Researcher: The starting design is an 80-residue minibinder against a bacterial glutathione-dependent formaldehyde-activating enzyme.

Target sequence: MSSNNNTKKQTGTCLCGQANFEIEGNFDLFLFCHCTYCQKDTGSIHGANLISNTAKLNWLSGEEKTQIYNLEGTRHTKCFCQVCGSALPYMYDEKTLVVPAGSIDFEPPIAPTAHIFYKSRAKWEDALAETKKFNKFPTGQGE

Starting binder: QIQFTEEDKKFIREMLADENYKKKMKRIVKKLLKKHKGNKEIRKEAEELLKKLDEDDDGDQAFDMIILVKFMRIVKLAKQ

Predicted structure:
Amino acid sequence: MSSNNNTKKQTGTCLCGQANFEIEGNFDLFLFCHCTYCQKDTGSIHGANLISNTAKLNWLSGEEKTQIYNLEGTRHTKCFCQVCGSALPYMYDEKTLVVPAGSIDFEPPIAPTAHIFYKSRAKWEDALAETKKFNKFPTGQGE
Amino acid sequence: QIQFTEEDKKFIREMLADENYKKKMKRIVKKLLKKHKGNKEIRKEAEELLKKLDEDDDGDQAFDMIILVKFMRIVKLAKQ
């Protein structure tokens, strides 16, 4: 509803709002990785990443609040806001951009491509489909 | 263009279903490199990917995601 309605904005933020970015270009893959490194990295069942070999990452603010971590002895890398811990985009190499899907403020422009390392998934992941869902926090008050 | 089509994504999923997908990917890239040896862009991209595929990498899923993107770029360049 802004004055730039004809220009699609691909922006994202960290939880605390101090790191803000823009992605210029297209994404190639949308992957869900269930490996144990991604489980520990996210504290959840999988990582969820948009991958591009051509898109450009532009920091709008707060780039100085970001930090890159590499797990010693591996190639596992993450970028995060050092204030709030939120996962943030990073360049894996000179061309390849990795964007955590949870960091974006727009609908991913491509559908999920694949689950990877699915054999390594946490056992409790399989129970989630049958777990009761509530629209908000459940109440016990005569509903 | 570099946006993957639904056919490209189907090919990626079929490739990933093979537990030896890195070997299959390497074979395809070597074949494309030989067929397109006069194309500097294909040669550069294929040689870089072949080097990454030879690296020993235990459980780094970010690495695997990246080789898929690079692989498909080479395949699409070869179709031009």

How does it sit?

Modeller: Every structure and outcome here is a model's prediction, not an experimental finding. The binder's fourth helix lays Met65, Ile66 and Val69 on target strands bearing Leu29, Leu31, Ile51 and Tyr92. The loop before that helix meets target Arg75 and Phe117, while the first helix reaches target Thr113.

Researcher: The first trial combines Gln1Ala, Phe4Trp and Lys70Leu. Gln1 grazes target Asn26, Phe4 rests on target Asp28 and Leu29, and Lys70 forms a salt bridge with target Asp93. What happens?

Modeller: The set is predicted to be harmful, and no reliable pose emerges. The larger ring or the missing charge pair could be responsible, but they are not tested separately.

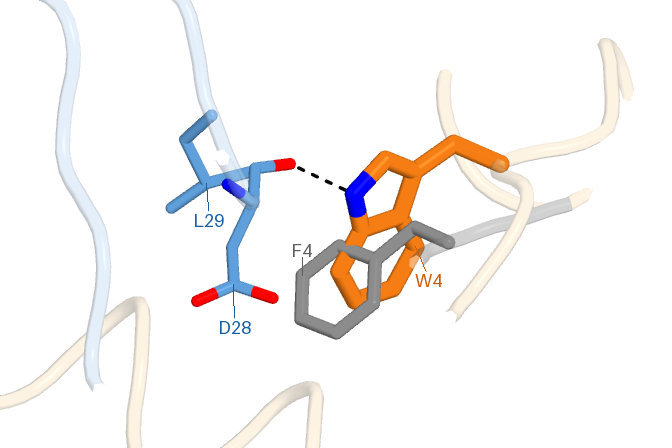
Phe4Trp beside target Asp28 and Leu29, with the old side chain gray, the new one orange and target residues blue. These views use one predicted model apiece and draw its polar contacts as dashes; the discussion ignores those that don't recur across predictions.

Researcher: What about Lys9Arg, in the first helix, where the lysine lies against target Thr113?

Modeller: That is a large predicted gain, and it becomes the parent sequence. Arg9 keeps the Thr113 contact and adds a hydrogen bond to the backbone of target Asp28. Its longer reach and multiple hydrogen-bond donors probably let it tie the two sites together.

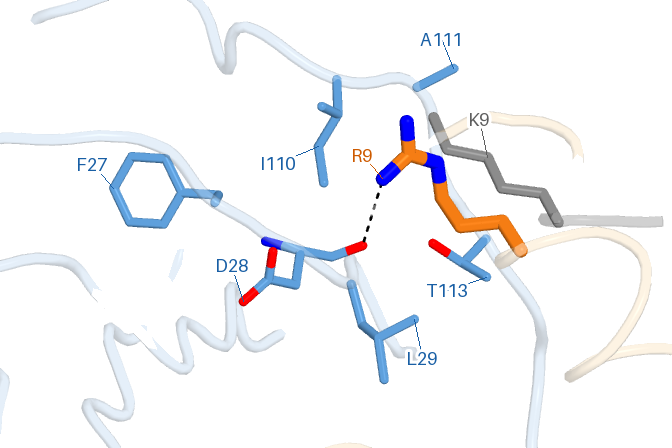
Lys9Arg with target Asp28, Thr113 and their neighbours.

Researcher: Take Arg9Leu, Ile12Val and Phe63Met. Arg9 spans target Asp28 and Thr113, Ile12 brushes target Leu29, and Phe63 leans on target Arg75.

Modeller: This variant underperforms badly in silico, and its placement is too uncertain to read contacts. Leucine cannot supply arginine's hydrogen bond, a plausible cause, though the other mutations may contribute.

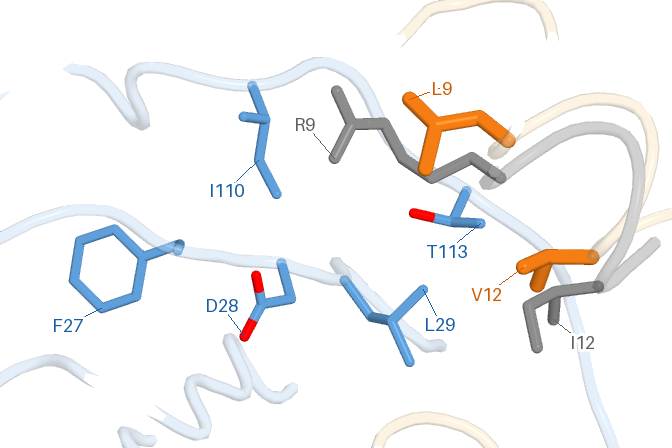
Arg9Leu and Ile12Val near target Asp28, Leu29 and Thr113.

Researcher: And Glu55Gly with Asp64Phe? Glu55, in the loop, pairs with target Arg75, and Asp64, in the fourth helix, touches target Phe117.

Modeller: They are predicted to be harmless, so the parent sequence stays. The pose shifts: Phe64 meets target Ile116 and Phe117, and binder Asp57 and Asp60 take over pairing with Arg75. Binder Met65 and Val69 lose some strand packing, so gains and losses may cancel.

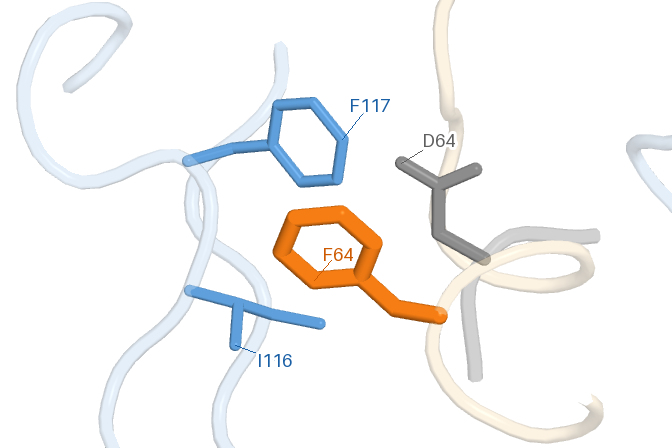
Asp64Phe beside target Ile116 and Phe117.

Researcher: Met65Asn and Val69Trp both alter the fourth helix. Met65 covers target Leu31, Asn49, Ile51 and Ile116, while Val69 contacts target Leu29, Ile51 and Asn53.

Modeller: The predicted loss is large. Asn65 retains only Ile51. Trp69 hydrogen-bonds to target Asp28 and still touches Asn53, but leaves Leu29 and Ile51. This largely hydrophobic patch probably suits neither a short polar residue nor so bulky a ring, though their effects cannot be separated.

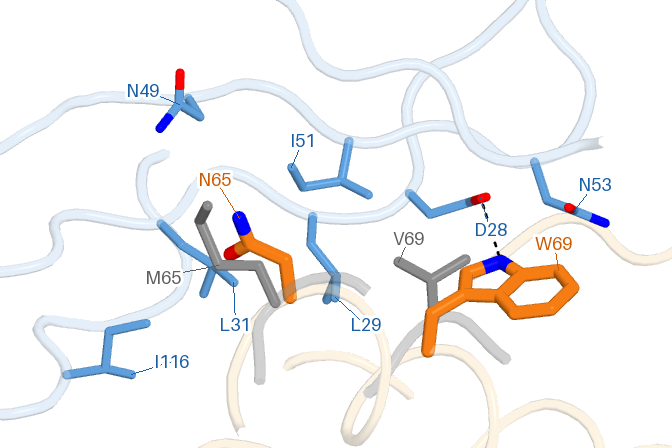
Met65Asn and Val69Trp among target Asp28, Leu29, Leu31, Ile51 and Asn53.

Researcher: Suppose Arg9Leu comes with Gly59Glu. Arg9 bonds to the backbone of target Asp28, and Gly59, in the loop, has no lasting target contact.

Modeller: The pair is far inferior by the score. Leu9 loses that bond and hardly reaches target Thr113, while Glu59 only skims target Phe117. This again points to Arg9, although replacing glycine could also strain the loop.

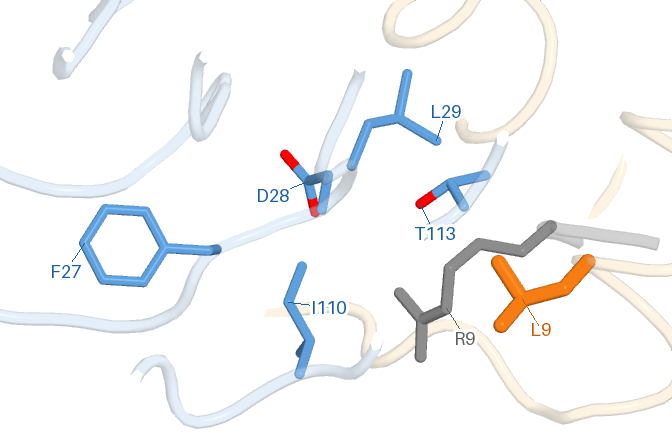
Arg9Leu near target Asp28 and Thr113.

Researcher: How do Arg13Tyr, Asp64Ser and Met65Phe fare? Arg13 hydrogen-bonds to the backbone of target Thr113, Asp64 touches target Phe117, and Met65 sits on the patch around target Ile51.

Modeller: They are predicted to be very harmful, leaving no trustworthy pose. Losing the backbone bond could matter, as could forcing a rigid ring where flexible methionine fits.

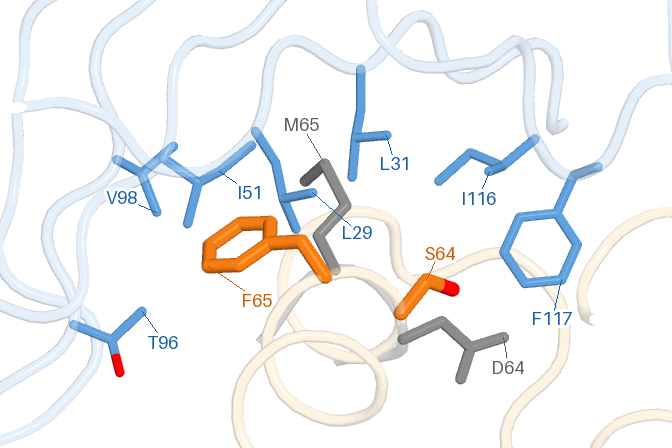
Asp64Ser and Met65Phe with target Leu31, Ile51, Ile116 and Phe117.

Researcher: Consider Gln3Val, Lys52Met and Gln61Lys. Gln3 touches target Asn26, Lys52 in the third helix now has no stable partner, and Gln61 contacts target Cys35, Tyr37 and Phe117.

Modeller: This combination outperforms in silico and becomes the parent sequence. Val3 stays on Asn26, Met52 lightly touches target Arg75 and Tyr92, and Lys61 keeps only Tyr37. Removing a positive charge near Arg75 might help, but the contacts do not clearly explain the gain.

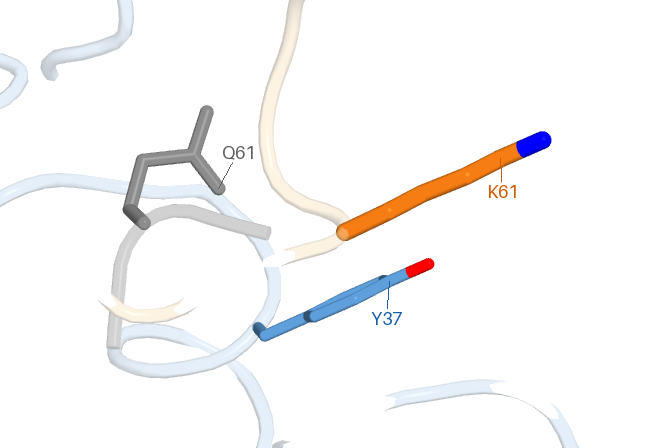
Gln61Lys beside target Tyr37, with the old binder laid onto the new pose.

Researcher: What of Asp60Pro and Asp64Met? Asp60 touches target Cys35 and hydrogen-bonds to target Ser120, while Asp64 lies against target Phe117.

Modeller: Together they give a predicted gain, and both enter the parent sequence. Pro60 rests on target Cys35 and Tyr37, and Met64 on Phe117. Binder Lys61 now touches target Thr74 and makes a backbone-to-backbone hydrogen bond with target Arg75. Nonpolar side chains probably suit these surfaces better than carboxylates, which are costly to strip of water.

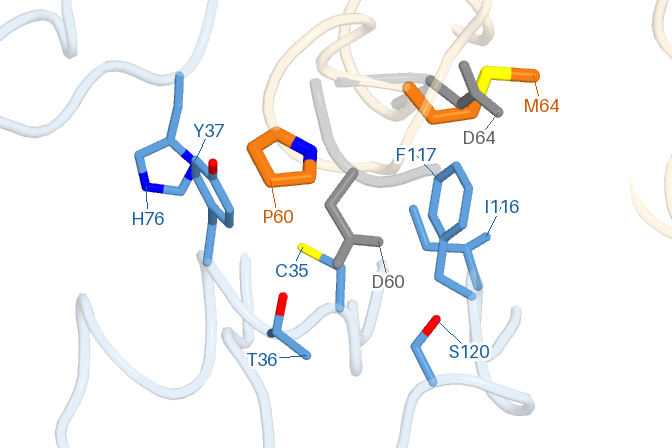
Asp60Pro and Asp64Met with target Cys35, Tyr37, Phe117 and Ser120.

Researcher: Now Phe63Leu, Ile66Leu and Leu68Ala. Phe63 contacts target Arg75, His76, Thr77 and Tyr92. Ile66 also meets Tyr92, and Leu68 skims target Leu29, Leu31 and Ile116.

Modeller: The result is inferior by the score. Leu63 keeps only Arg75, Leu66 touches Tyr92 and target Thr96, and Ala68 just grazes Leu29. Binder Pro60 and Lys61 lose target Tyr37 and Thr74 respectively. Looser packing overall may be the cause.

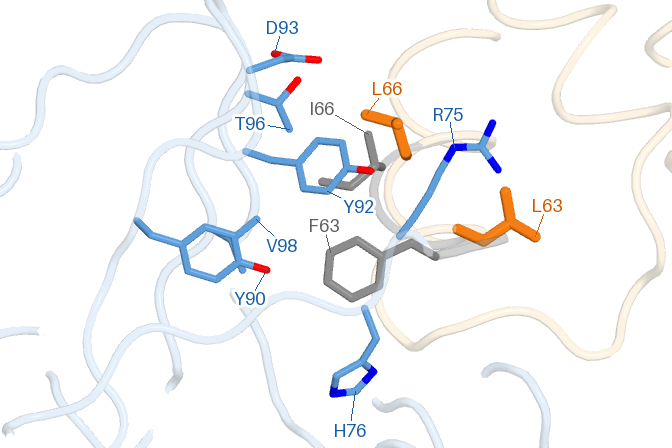
Phe63Leu and Ile66Leu near target Arg75, His76, Tyr92 and Thr96.

Researcher: Does Asp56Glu matter? That loop residue has no steady contact with the target.

Modeller: It is predicted to be harmless and is not kept. Glu56 finds no partner either, and the charge is unchanged.

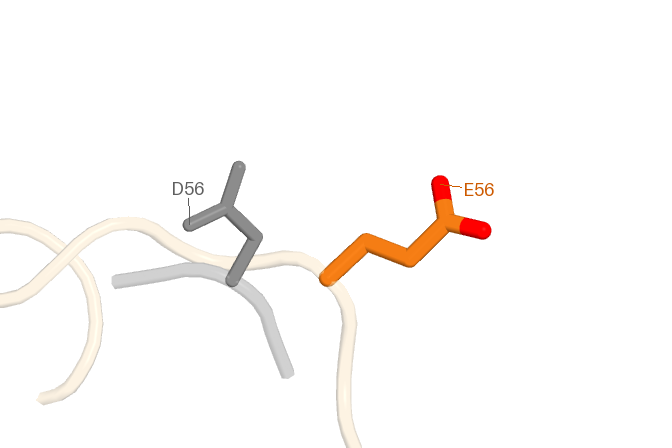
Asp56Glu, with the old binder laid onto the new pose and no target residue close enough to draw.

Researcher: Another trial has Glu55Ile, Phe63Ser and Ile66Ser. Glu55 pairs with target Arg75, Phe63 spans target Arg75 to Thr77 and Tyr92, and Ile66 rests on Tyr92.

Modeller: A large predicted loss follows. Ile55 and Ser63 hardly touch Arg75. Ser66 stays on Tyr92 and hydrogen-bonds to target Asp93, but binder Lys70 loses its salt bridge there, and binder Lys61 loses its backbone bond. Weakening several neighbouring contacts at once may be too much.

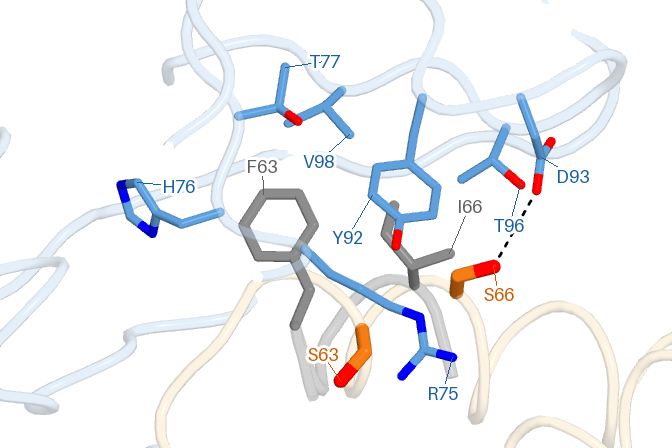
Phe63Ser and Ile66Ser with target Arg75, Tyr92 and Asp93.

Researcher: And Leu33Lys with Ala46Ser, in the second and third helices? Neither original residue engages the target.

Modeller: By the score, nothing much changes, and the parent sequence stands. The new residues also stay off the interface, which probably explains the tolerance.

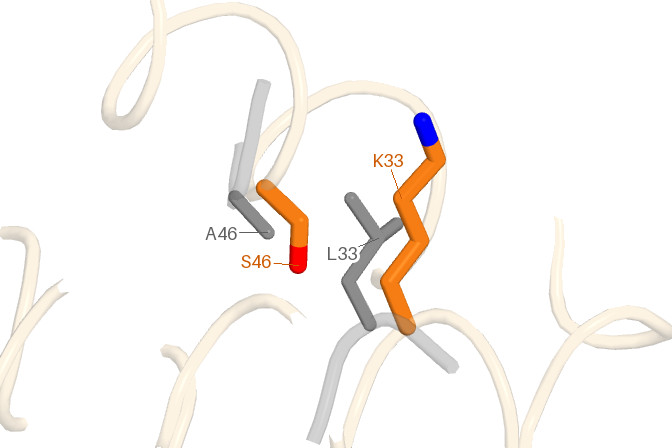
Leu33Lys and Ala46Ser, with no target residue close enough to draw.

Researcher: What about Lys44Arg and Lys61Gln? Lys44, in the third helix, pairs with target Glu94. Lys61 touches target Thr74 and bonds to the backbone of target Arg75.

Modeller: The variant performs about equally in silico and is not adopted. Arg44 loses the salt bridge, which therefore looks dispensable. Gln61 keeps both contacts, as makes sense when the hydrogen bond uses only backbone atoms.

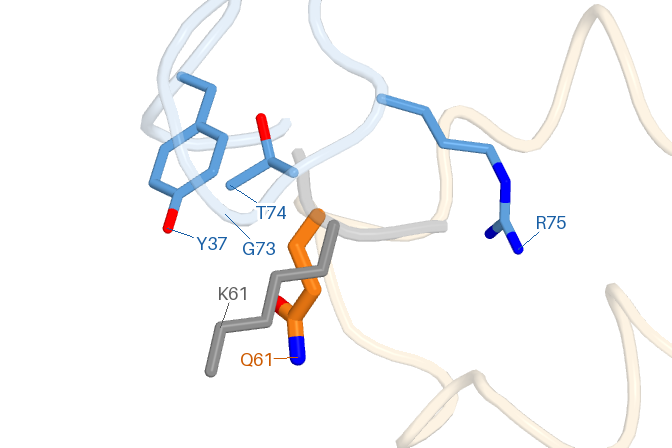
Lys61Gln beside target Thr74 and Arg75.

Researcher: Phe63Gly, alone, removes the ring lying on target Arg75, His76, Thr77 and Tyr92. What is the outcome?

Modeller: It is predicted to be harmless, and the parent sequence stays. Gly63 scarcely touches Arg75, but binder Met64, Met65 and Val69 pick up target Ile116, Leu31 and Asn53 respectively, perhaps compensating. Losing the ring is thus unlikely to explain the earlier losses by itself.

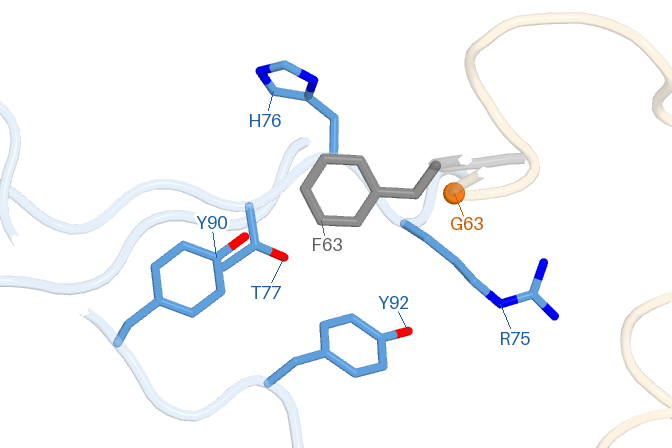
Phe63Gly with target Arg75, His76, Thr77 and Tyr92.

Researcher: Then Glu48Asp and Pro60Ala? Glu48, in the third helix, sits near the like-charged target Asp93, and Pro60 touches target Cys35 and Tyr37.

Modeller: There is no clear predicted gain or loss, so neither is kept. Asp48 makes no lasting contact, and Ala60 rests on Tyr37 and target Phe117. A small nonpolar residue seems sufficient there, without proline's rigidity.

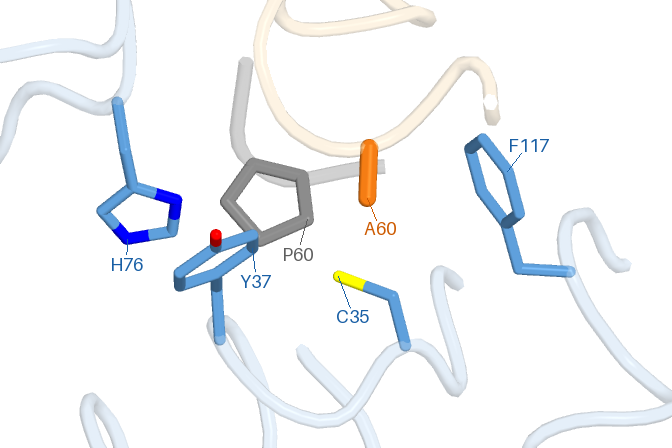
Pro60Ala near target Cys35, Tyr37 and Phe117.

Researcher: Take Ala62Tyr, Phe63Asp and Arg73Thr. Ala62 brushes target Arg75, and Phe63 covers it and its neighbours. Arg73, in the fourth helix, hydrogen-bonds to target Asn53 and lies against the like-charged target Lys95.

Modeller: This set underperforms severely in silico. Tyr62 meets target His76, Asp63 forms a salt bridge with Arg75, and Thr73 keeps the Asn53 bond. Yet binder Lys61 loses its backbone bond and its Thr74 contact, and binder Ile2 loses its bond to Asn53. The new contacts may come at the cost of displacing the loop.

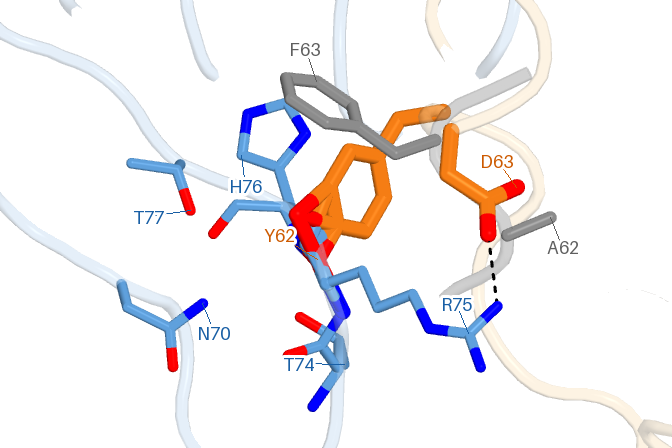
Ala62Tyr and Phe63Asp near target Thr74, Arg75 and His76, with the old binder laid onto the new pose.

Researcher: Which design comes out best overall?

Modeller: The one carrying Gln3Val, Lys9Arg, Lys52Met, Asp60Pro, Gln61Lys and Asp64Met. It is far superior to the start by the score, with a confidently predicted interface.

Final binder: QIVFTEEDRKFIREMLADENYKKKMKRIVKKLLKKHKGNKEIRKEAEELLKMLDEDDDGPKAFMMIILVKFMRIVKLAKQ

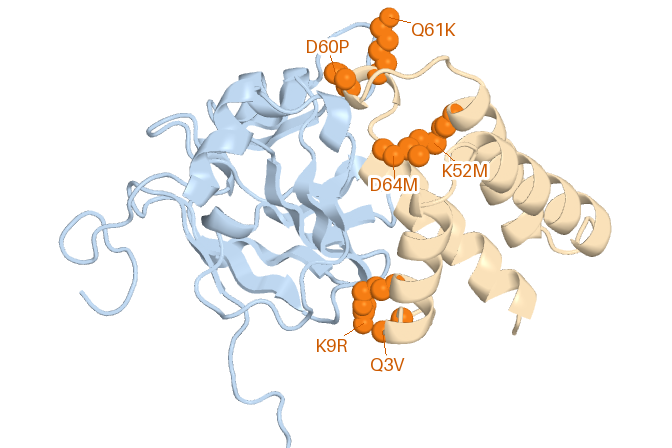
The final complex, with the target pale blue, the binder pale orange and side chains that differ from the start as orange spheres.

Researcher: So what does this target want from a binder?

Modeller: The predictions most clearly favor arginine at binder position 9, reaching the backbone of target Asp28. They also favor moderately sized hydrophobic residues at 65, 66 and 69, over target Leu29, Ile51 and Tyr92. Nonpolar residues suit 60 and 64, near target Tyr37 and Phe117, with the backbone at 61 bonding to target Arg75. Binder Phe4, Arg13 and Lys70 look worth keeping, though each is changed only alongside other mutations.

The side chains at binder positions 44, 61 and 63 allow some freedom. The predictions argue against leucine at 9, asparagine at 65, large rings at 65 or 69, and combined changes that pull the loop from target Arg75, although all that evidence comes from grouped mutations.